Client: The site on this YubB ferredoxin-like domain-containing protein from Chitinophagaceae mixes exposed aromatic rings with acidic side chains. How does a minibinder cover the rings while accommodating the charges?

Target: MSELRSLFVKLNIKKENLDRFLAAALTAPVVDEDWTAWWDSRKMYSKSSLEEIPTALQQTNGAVFESCVNFKDSFSQAKLENGVFYFISGFFSENFHEILPMLAVLKSAALYMEPGEEGIAIIYDYFWGDGDVLAHLDIKAGHAELKHTTDTTQIDKMVLAESDEMIQDVIDTISSAYDD

Starting binder: MNRWAELFKVWRELKEARRRGDTKAKARVLEEFEKSGLRDKFDPDNRRFKIVIRFFERVKEEL

The predicted pose of the binder on its target:
């Protein structure tokens, strides 16, 4: 069983395009070679094939992010700063029934991007600290790719530093407001 | 009062001590955590608490 991972999302996307993405209904993803090559490159399941991508229970892309934010124990936050959308989840998930639908939502953002807009998502073992990367998604206008990254040393140093800092900031902010 | 804030503080101190290779700091932080009673403020089966505790156990094993 996988351990709980953290999720960092950064979308450099105009607000009007972001709003359309967040308001859009979920689509049923089709398992293509991008999905299967990524799945086969992961070492967590001995030889099980990826046959389908579960659809999240929410009705829109935005509601998927909001379900995480509304679950306080996930330590999640969504924010828009200077035209950049961030979504942070400190304790995102260890279950593929949650991970795969989120990756599908994030891949669909490519449909709403214009040339020059781009995004990244990283699911990794932030708290465990081995730098183990479960997913590394590269998002551009019309195209999204699940990279075969396995380790944070394979991620741009500035990107990783931003991810680590933002997860820590979200955790600190939410935990300081947490009422025991 | 802020049990998660206290837990994350321990985690940050331990992560930094581990990064520096500071064996004395690792041992001190773990000892203070165990004496604090903070562990008893959490459900031991809480999955989020467990991942943080597993990191603590790993650092303890490195000593």
């Amino acid at each position: 069983m996988s351990e709980l991972r953290s999720l960092f999302v950064k979308l450099n996307i105009k607000k009007e395009n972001l709003d359309r993405f967040l308001a859009a209904a979920l689509t049923a993803p089709v398992v293509d070679e991008d999905w299967t090559a990524w799945w086969d490159s992961r070492k967590m399941y001995s030889k099980s094939s990826l046959e389908e991508i579960p659809t999240a229970l929410q009705q829109t892309n935005g509601a998927v992010f909001e379900s995480c934010v509304n679950f306080k124990d996930s330590f999640s936050q969504a924010k828009l700063e200077n035209g950049v959308f961030y979504f942070i989840s400190g304790f995102f998930s260890e279950n593929f029934h949650e991970i795969l639908p989120m990756l599908a939502v994030l891949k669909s953002a490519a449909l709403y991007m214009e040339p020059g807009e781009e995004g990244i998502a990283i699911i990794y073992d932030y708290f465990w600290g081995d730098g183990d990367v479960l997913a590394h998604l590269d998002i551009k206008a019309g195209h999204a790719e699940l990279k075969h990254t396995t380790d944070t040393t394979q991620i741009d140093k500035m990107v990783l530093a931003e991810s680590d800092e933002m997860i820590q900031d979200v955790i600190d902010t939410i935990s300081s407001a947490y009422d025991d | 009062m802020n049990r998660w804030a206290e837990l994350f503080k321990v985690w940050r101190e331990l992560k930094e001590a581990r990064r520096r290779g500071d064996t004395k700091a690792k041992a001190r932080v773990l000892e203070e955590f165990e004496k604090s009673g903070l562990r008893d403020k959490f459900d031991p089966d809480n999955r989020r608490f467990k991942i943080v505790i597993r990191f603590f156990e790993r650092v303890k094993e490195e000593l």

Consultant: All the structures and outcomes here are computed, with none measured. Each mutant is built on and compared with the template, the best design so far.

Client: Take binder Arg47 to Glu, Arg48 to Val, Arg54 to Glu and Arg58 to Lys. These arginines meet target Glu94, Asp73, Glu3 and Asp130, respectively. How does predicted affinity change?

Consultant: It falls sharply. The salt bridges to target Glu94 and Glu3 disappear, plausibly because acids now face acids, though no replacement is isolated.

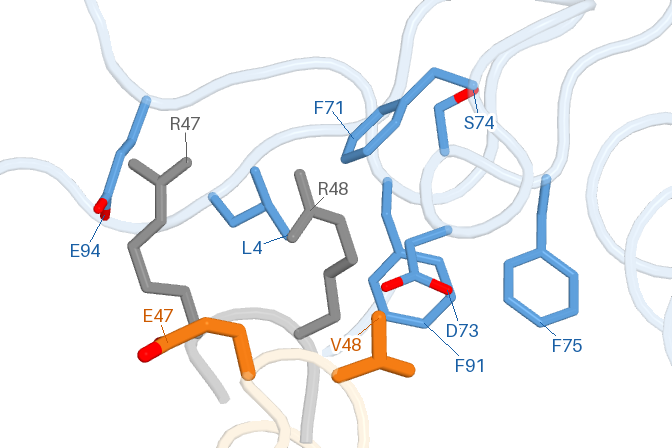
Binder Arg48 to Val and Arg47 to Glu, with old side chains gray, new ones orange, and target residues, including Asp73, Phe91 and Glu94, blue. The close-ups each come from a single predicted structure, whose polar contacts are dashed; the text counts only contacts that most of the models share.

Client: Binder Arg48 lies against target Leu4, Phe71, Asp73 and Phe91. Gain, loss or no change from Arg48 to His?

Consultant: A large predicted loss. No reliable binding pose emerges; perhaps the rigid ring fits poorly here.

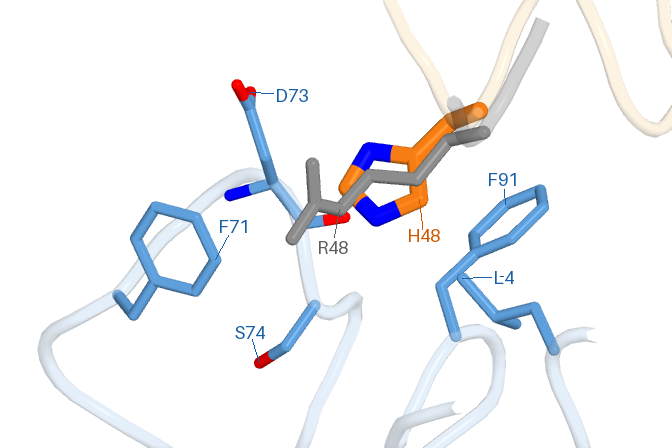
Binder Arg48 to His near target Leu4, Phe71, Asp73 and Phe91.

Client: Binder Val52 touches target Phe91, while Arg58 engages target Trp128 and Asp130. Val52 to Ile with Arg58 to Tyr would impair recognition. True?

Consultant: True, as modelled. Ile52 additionally reaches target Phe127, but Tyr58 loses a salt bridge and a backbone hydrogen bond, probably outweighing that.

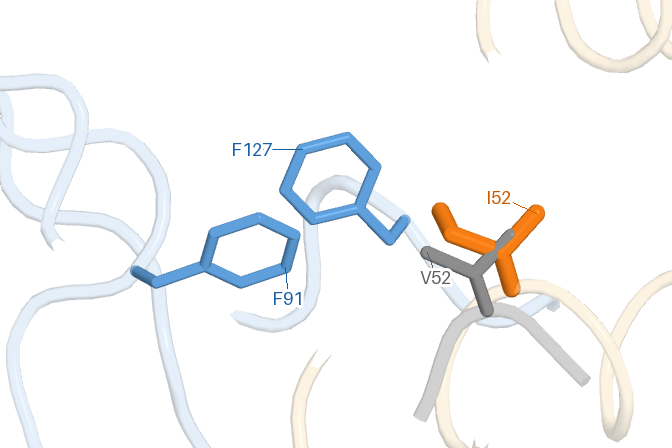
Binder Val52 to Ile near target Phe91 and Phe127.

Client: Next come binder Arg12 to Tyr, Arg18 to Leu, Ile51 to Val and Val52 to Thr. Arg12 pairs with target Asp172, Arg18 grazes target Gly129, and the others touch target Phe91. Would dropping this mutant mean missing a better binder?

Consultant: No, predicted binding declines steeply. Without a trustworthy pose, the cause stays unresolved.

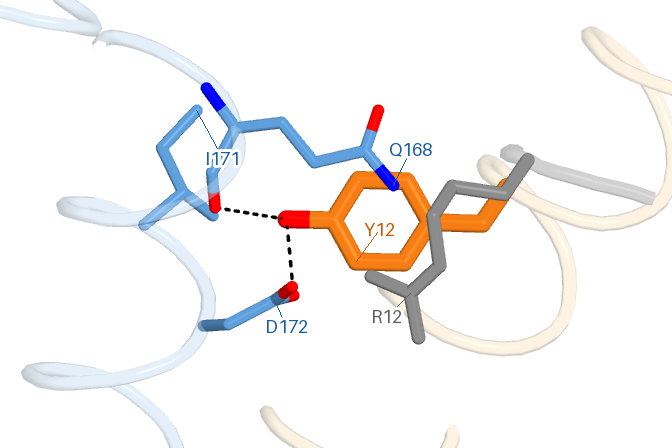
Binder Arg12 to Tyr near target Gln168, Ile171 and Asp172.

Client: Binder Arg58 rests on target Trp128, hydrogen-bonds to its backbone and pairs with target Asp130. Describe the effect of Arg58 to Lys alone.

Consultant: Predicted affinity rises, making this the template. Lysine keeps all three interactions, and binder Arg18 gains a salt bridge to target Asp130. The smaller charged group may leave it room.

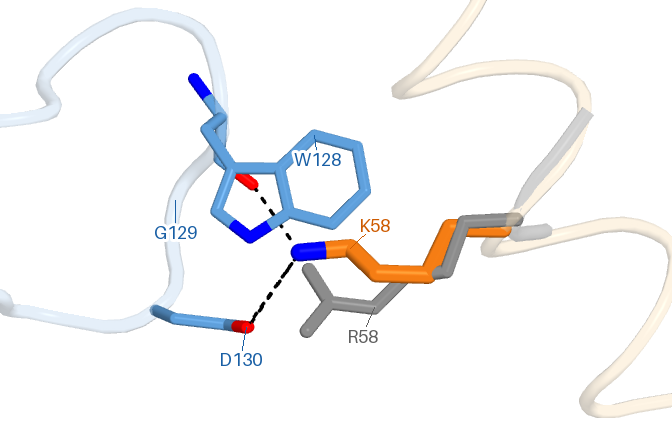
Binder Arg58 to Lys near target Trp128, Gly129 and Asp130.

Client: Consider binder Ala5 to Ser, Arg18 to Tyr, Arg47 to Asp and Phe55 to Trp. The originals meet target Ser175, Asp130, Glu94 and Trp128, respectively. Gain, loss or no change?

Consultant: A large predicted loss. Ser5 makes only glancing contact and Trp55 finds no new partner. Positions 18 and 47 lose their salt bridges, a likely contributor.

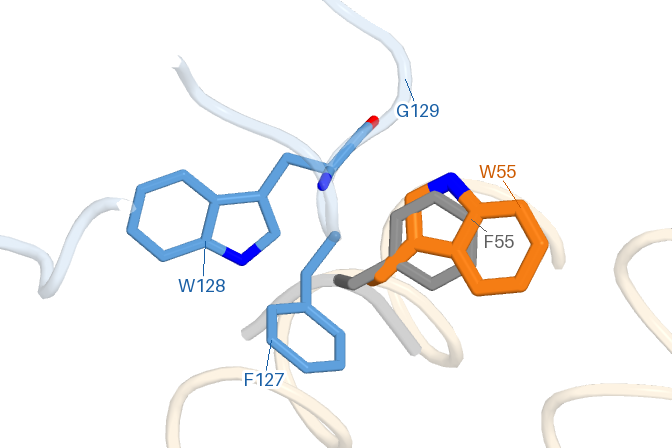
Binder Phe55 to Trp near target Phe127, Trp128 and Gly129.

Client: Binder Arg47 pairs with target Glu94; Arg54, Phe55 and Lys58 surround target Trp128. Arg47 to Glu, Arg54 to Met, Phe55 to Tyr and Lys58 to Arg would impair recognition. True?

Consultant: True, and severely, in the prediction. Target Trp128 stays covered, but Glu47 has no stable partner and binder Arg18 loses its bonds, again suggesting competition with Arg58.

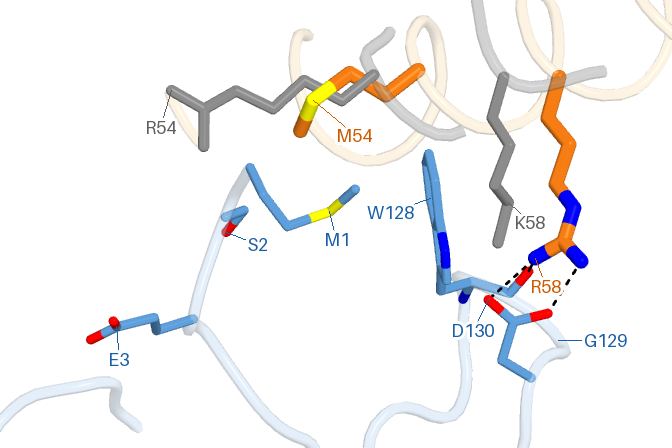
Binder Lys58 to Arg and Arg54 to Met near target Glu3, Trp128 and Asp130.

Client: I'm tempted to skip binder Arg47 to Glu alone, at the contact with target Glu94. Would I miss a better binder?

Consultant: No, predicted binding declines. The salt bridge goes, and like charges probably repel. The drop is smaller than in the preceding mutant, so its other replacements apparently cost something too.

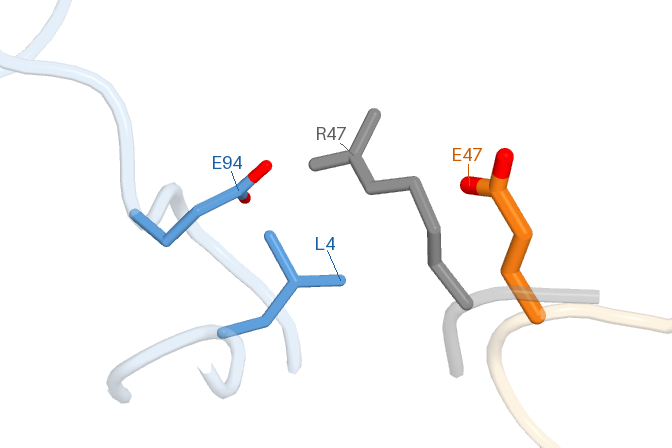
Binder Arg47 to Glu near target Leu4 and Glu94.

Client: Binder Ala5 brushes target Ser175, and Arg48 lies against target Leu4, Phe71, Asp73 and Phe91. What follows from Ala5 to Leu with Arg48 to Lys?

Consultant: Predicted affinity rises, and both enter the template. Leu5 covers target Asp172, Ser175 and Ser176, apparently filling space alanine leaves empty. Lys48 forms a salt bridge with target Asp73 and a hydrogen bond with target Tyr178. Either could be responsible.

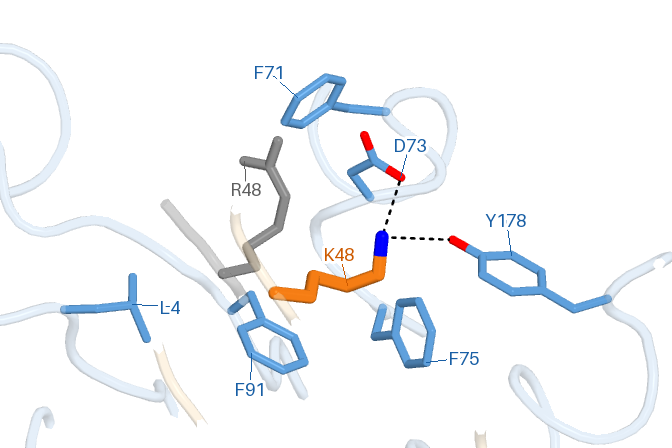
Binder Arg48 to Lys near target Asp73, Phe75, Phe91 and Tyr178.

Client: Binder Lys58 bonds to target Asp130 and the Trp128 backbone. Gain, loss or no change from Lys58 to His?

Consultant: A large predicted loss. Histidine still touches target Trp128 but makes neither bond, probably because it is shorter and mostly uncharged.

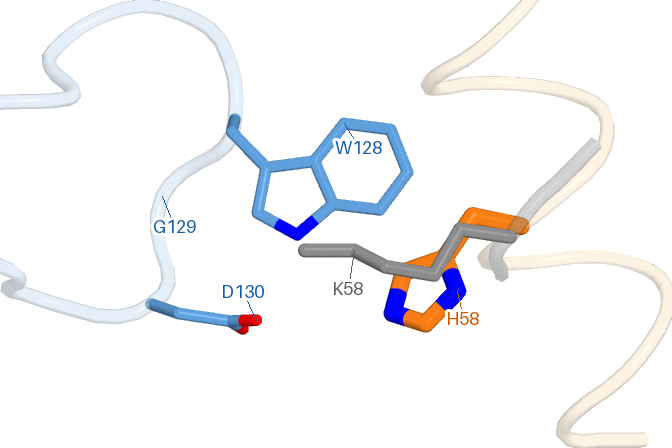
Binder Lys58 to His near target Trp128, Gly129 and Asp130.

Client: Binder Ile51 contacts target Leu4, Phe91 and Phe127, while Lys58 holds target Trp128 and Asp130. Ile51 to Asn with Lys58 to Arg would impair recognition. True?

Consultant: True, predicted recognition suffers badly, with no dependable pose. Arginine is already the weaker choice at 58, and asparagine may sacrifice packing without reaching a polar partner.

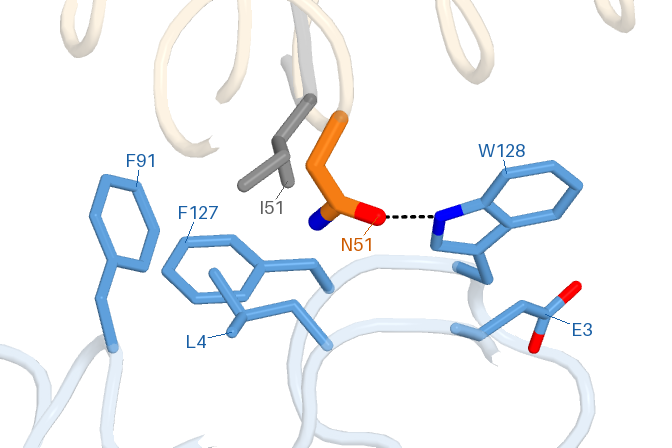
Binder Ile51 to Asn near target Leu4, Phe91 and Phe127.

Client: Now binder Asn2 to Ser, Arg19 to Ala, Lys48 to Arg and Ile51 to Gln. Asn2 bonds to target Ser175 and Tyr178, Arg19 has no lasting contact, and Lys48 and Ile51 both touch target Phe91. Would dropping this mean missing a better binder?

Consultant: Yes, it is predicted to bind better and becomes the template. Gln51 still packs against target Leu4 and Phe91, and hydrogen-bonds to target Glu3 and the Leu4 backbone, perhaps through reach that asparagine lacks. Arg48 regains target Phe71, and binder Asn46 bonds to target Asp73. No single replacement can take the credit.

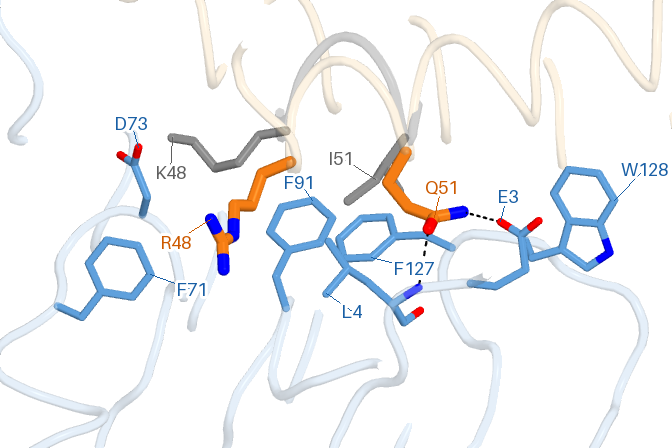
Binder Ile51 to Gln and Lys48 to Arg near target Glu3, Leu4, Asp73 and Phe91.

Client: Binder Met1 skims target Asp180; Arg48 touches target Phe71, Asp73 and Phe91. Describe the effect of Met1 to Leu with Arg48 to Val.

Consultant: Predicted affinity holds roughly steady, so the template stays. Val48 contacts target Asp73, Phe75 and Phe91, while binder Arg47 leaves target Glu94 for Leu4, Phe71 and the Asp73 backbone. That shift may compensate, suggesting neither a charge at 48 nor that salt bridge is indispensable.

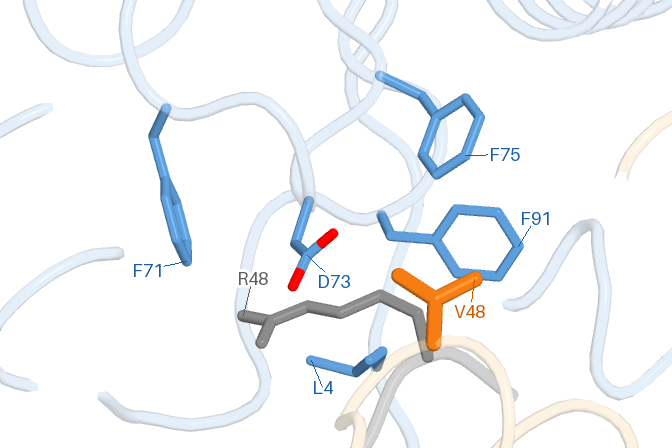
Binder Arg48 to Val near target Asp73, Phe75 and Phe91.

Client: Binder Phe55 sits against target Trp128. Gain, loss or no change from Phe55 to Leu?

Consultant: A predicted loss. Leucine only grazes that ring, and binder Lys58 loses its backbone hydrogen bond. A broad aromatic face probably supports this loop better.

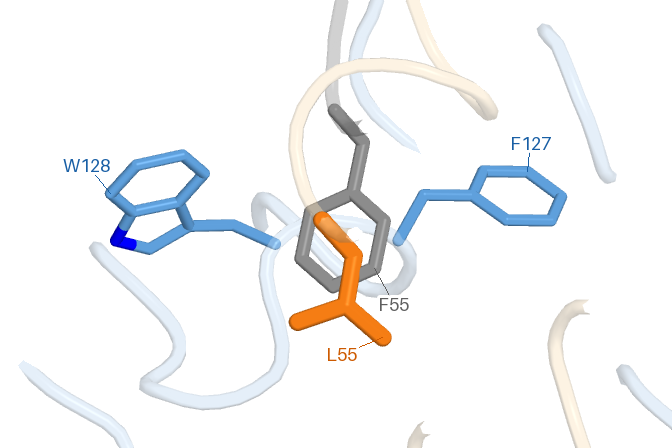
Binder Phe55 to Leu near target Phe127 and Trp128.

Client: Binder Arg3, Leu5, Arg12 and Gln51 meet target Asp180, Ser175, Asp172 and Glu3, respectively. Arg3 to Asp, Leu5 to Ile, Arg12 to Glu and Gln51 to Val would impair recognition. True?

Consultant: True, as computed. Two salt bridges vanish, Asp3 sits near the like charge of target Asp180, and Val51 cannot replace glutamine's hydrogen bonds. Each may contribute.

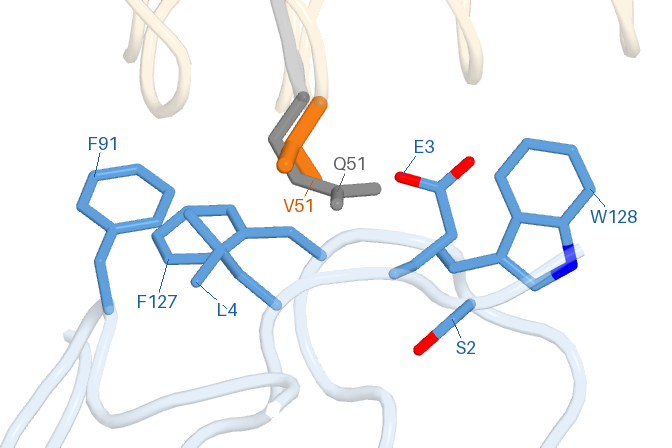
Binder Gln51 to Val near target Glu3, Leu4 and Phe91.

Client: Binder Arg18 bonds to target Asp130 and the Gly129 backbone, and Phe55 meets target Trp128. Would skipping Arg18 to Lys with Phe55 to Leu mean missing a better binder?

Consultant: No, predicted binding declines sharply, further than with Leu55 alone. Lys18 keeps the salt bridge but loses the backbone bond, suggesting that arginine's additional hydrogen-bond donors matter here.

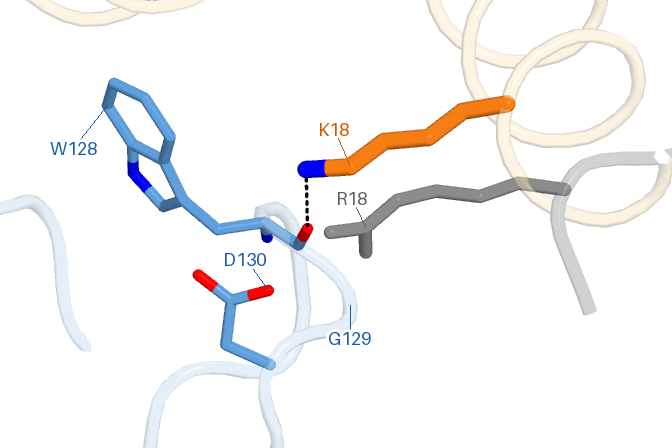
Binder Arg18 to Lys near target Trp128, Gly129 and Asp130.

Client: Which design comes out best, and what does this target want?

Consultant: The best carries Asn2 to Ser, Ala5 to Leu, Arg19 to Ala, Ile51 to Gln and Arg58 to Lys. It is predicted to bind far better than the starting design, with a confidently modelled interface.

Final binder: MSRWLELFKVWRELKEARARGDTKAKARVLEEFEKSGLRDKFDPDNRRFKQVIRFFEKVKEEL

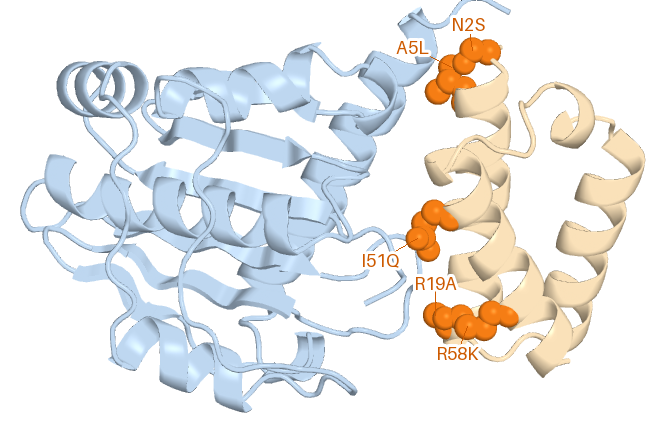
The final complex, with the target pale blue, the binder pale orange and side chains differing from the start as orange spheres.

Consultant: The predictions favor an aromatic core bordered by positive charges. Binder Trp4, Phe8 and Trp11, never varied here, together cover target Phe75, Phe91, Tyr126, Phe127 and Tyr178, while binder Phe55 meets target Trp128. Binder arginines 3, 12, 47 and 54 face target Asp180, Asp172, Glu94 and Glu3, and target Asp130 prefers Arg18 with Lys58.

With less certainty, they favor leucine at binder position 5 for packing and glutamine at 51 for packing plus hydrogen bonds. Position 48 accepts arginine, lysine or valine in suitable company. They argue against histidine at 48 or 58, leucine at 55, and acids facing the target's acids, most clearly at 47.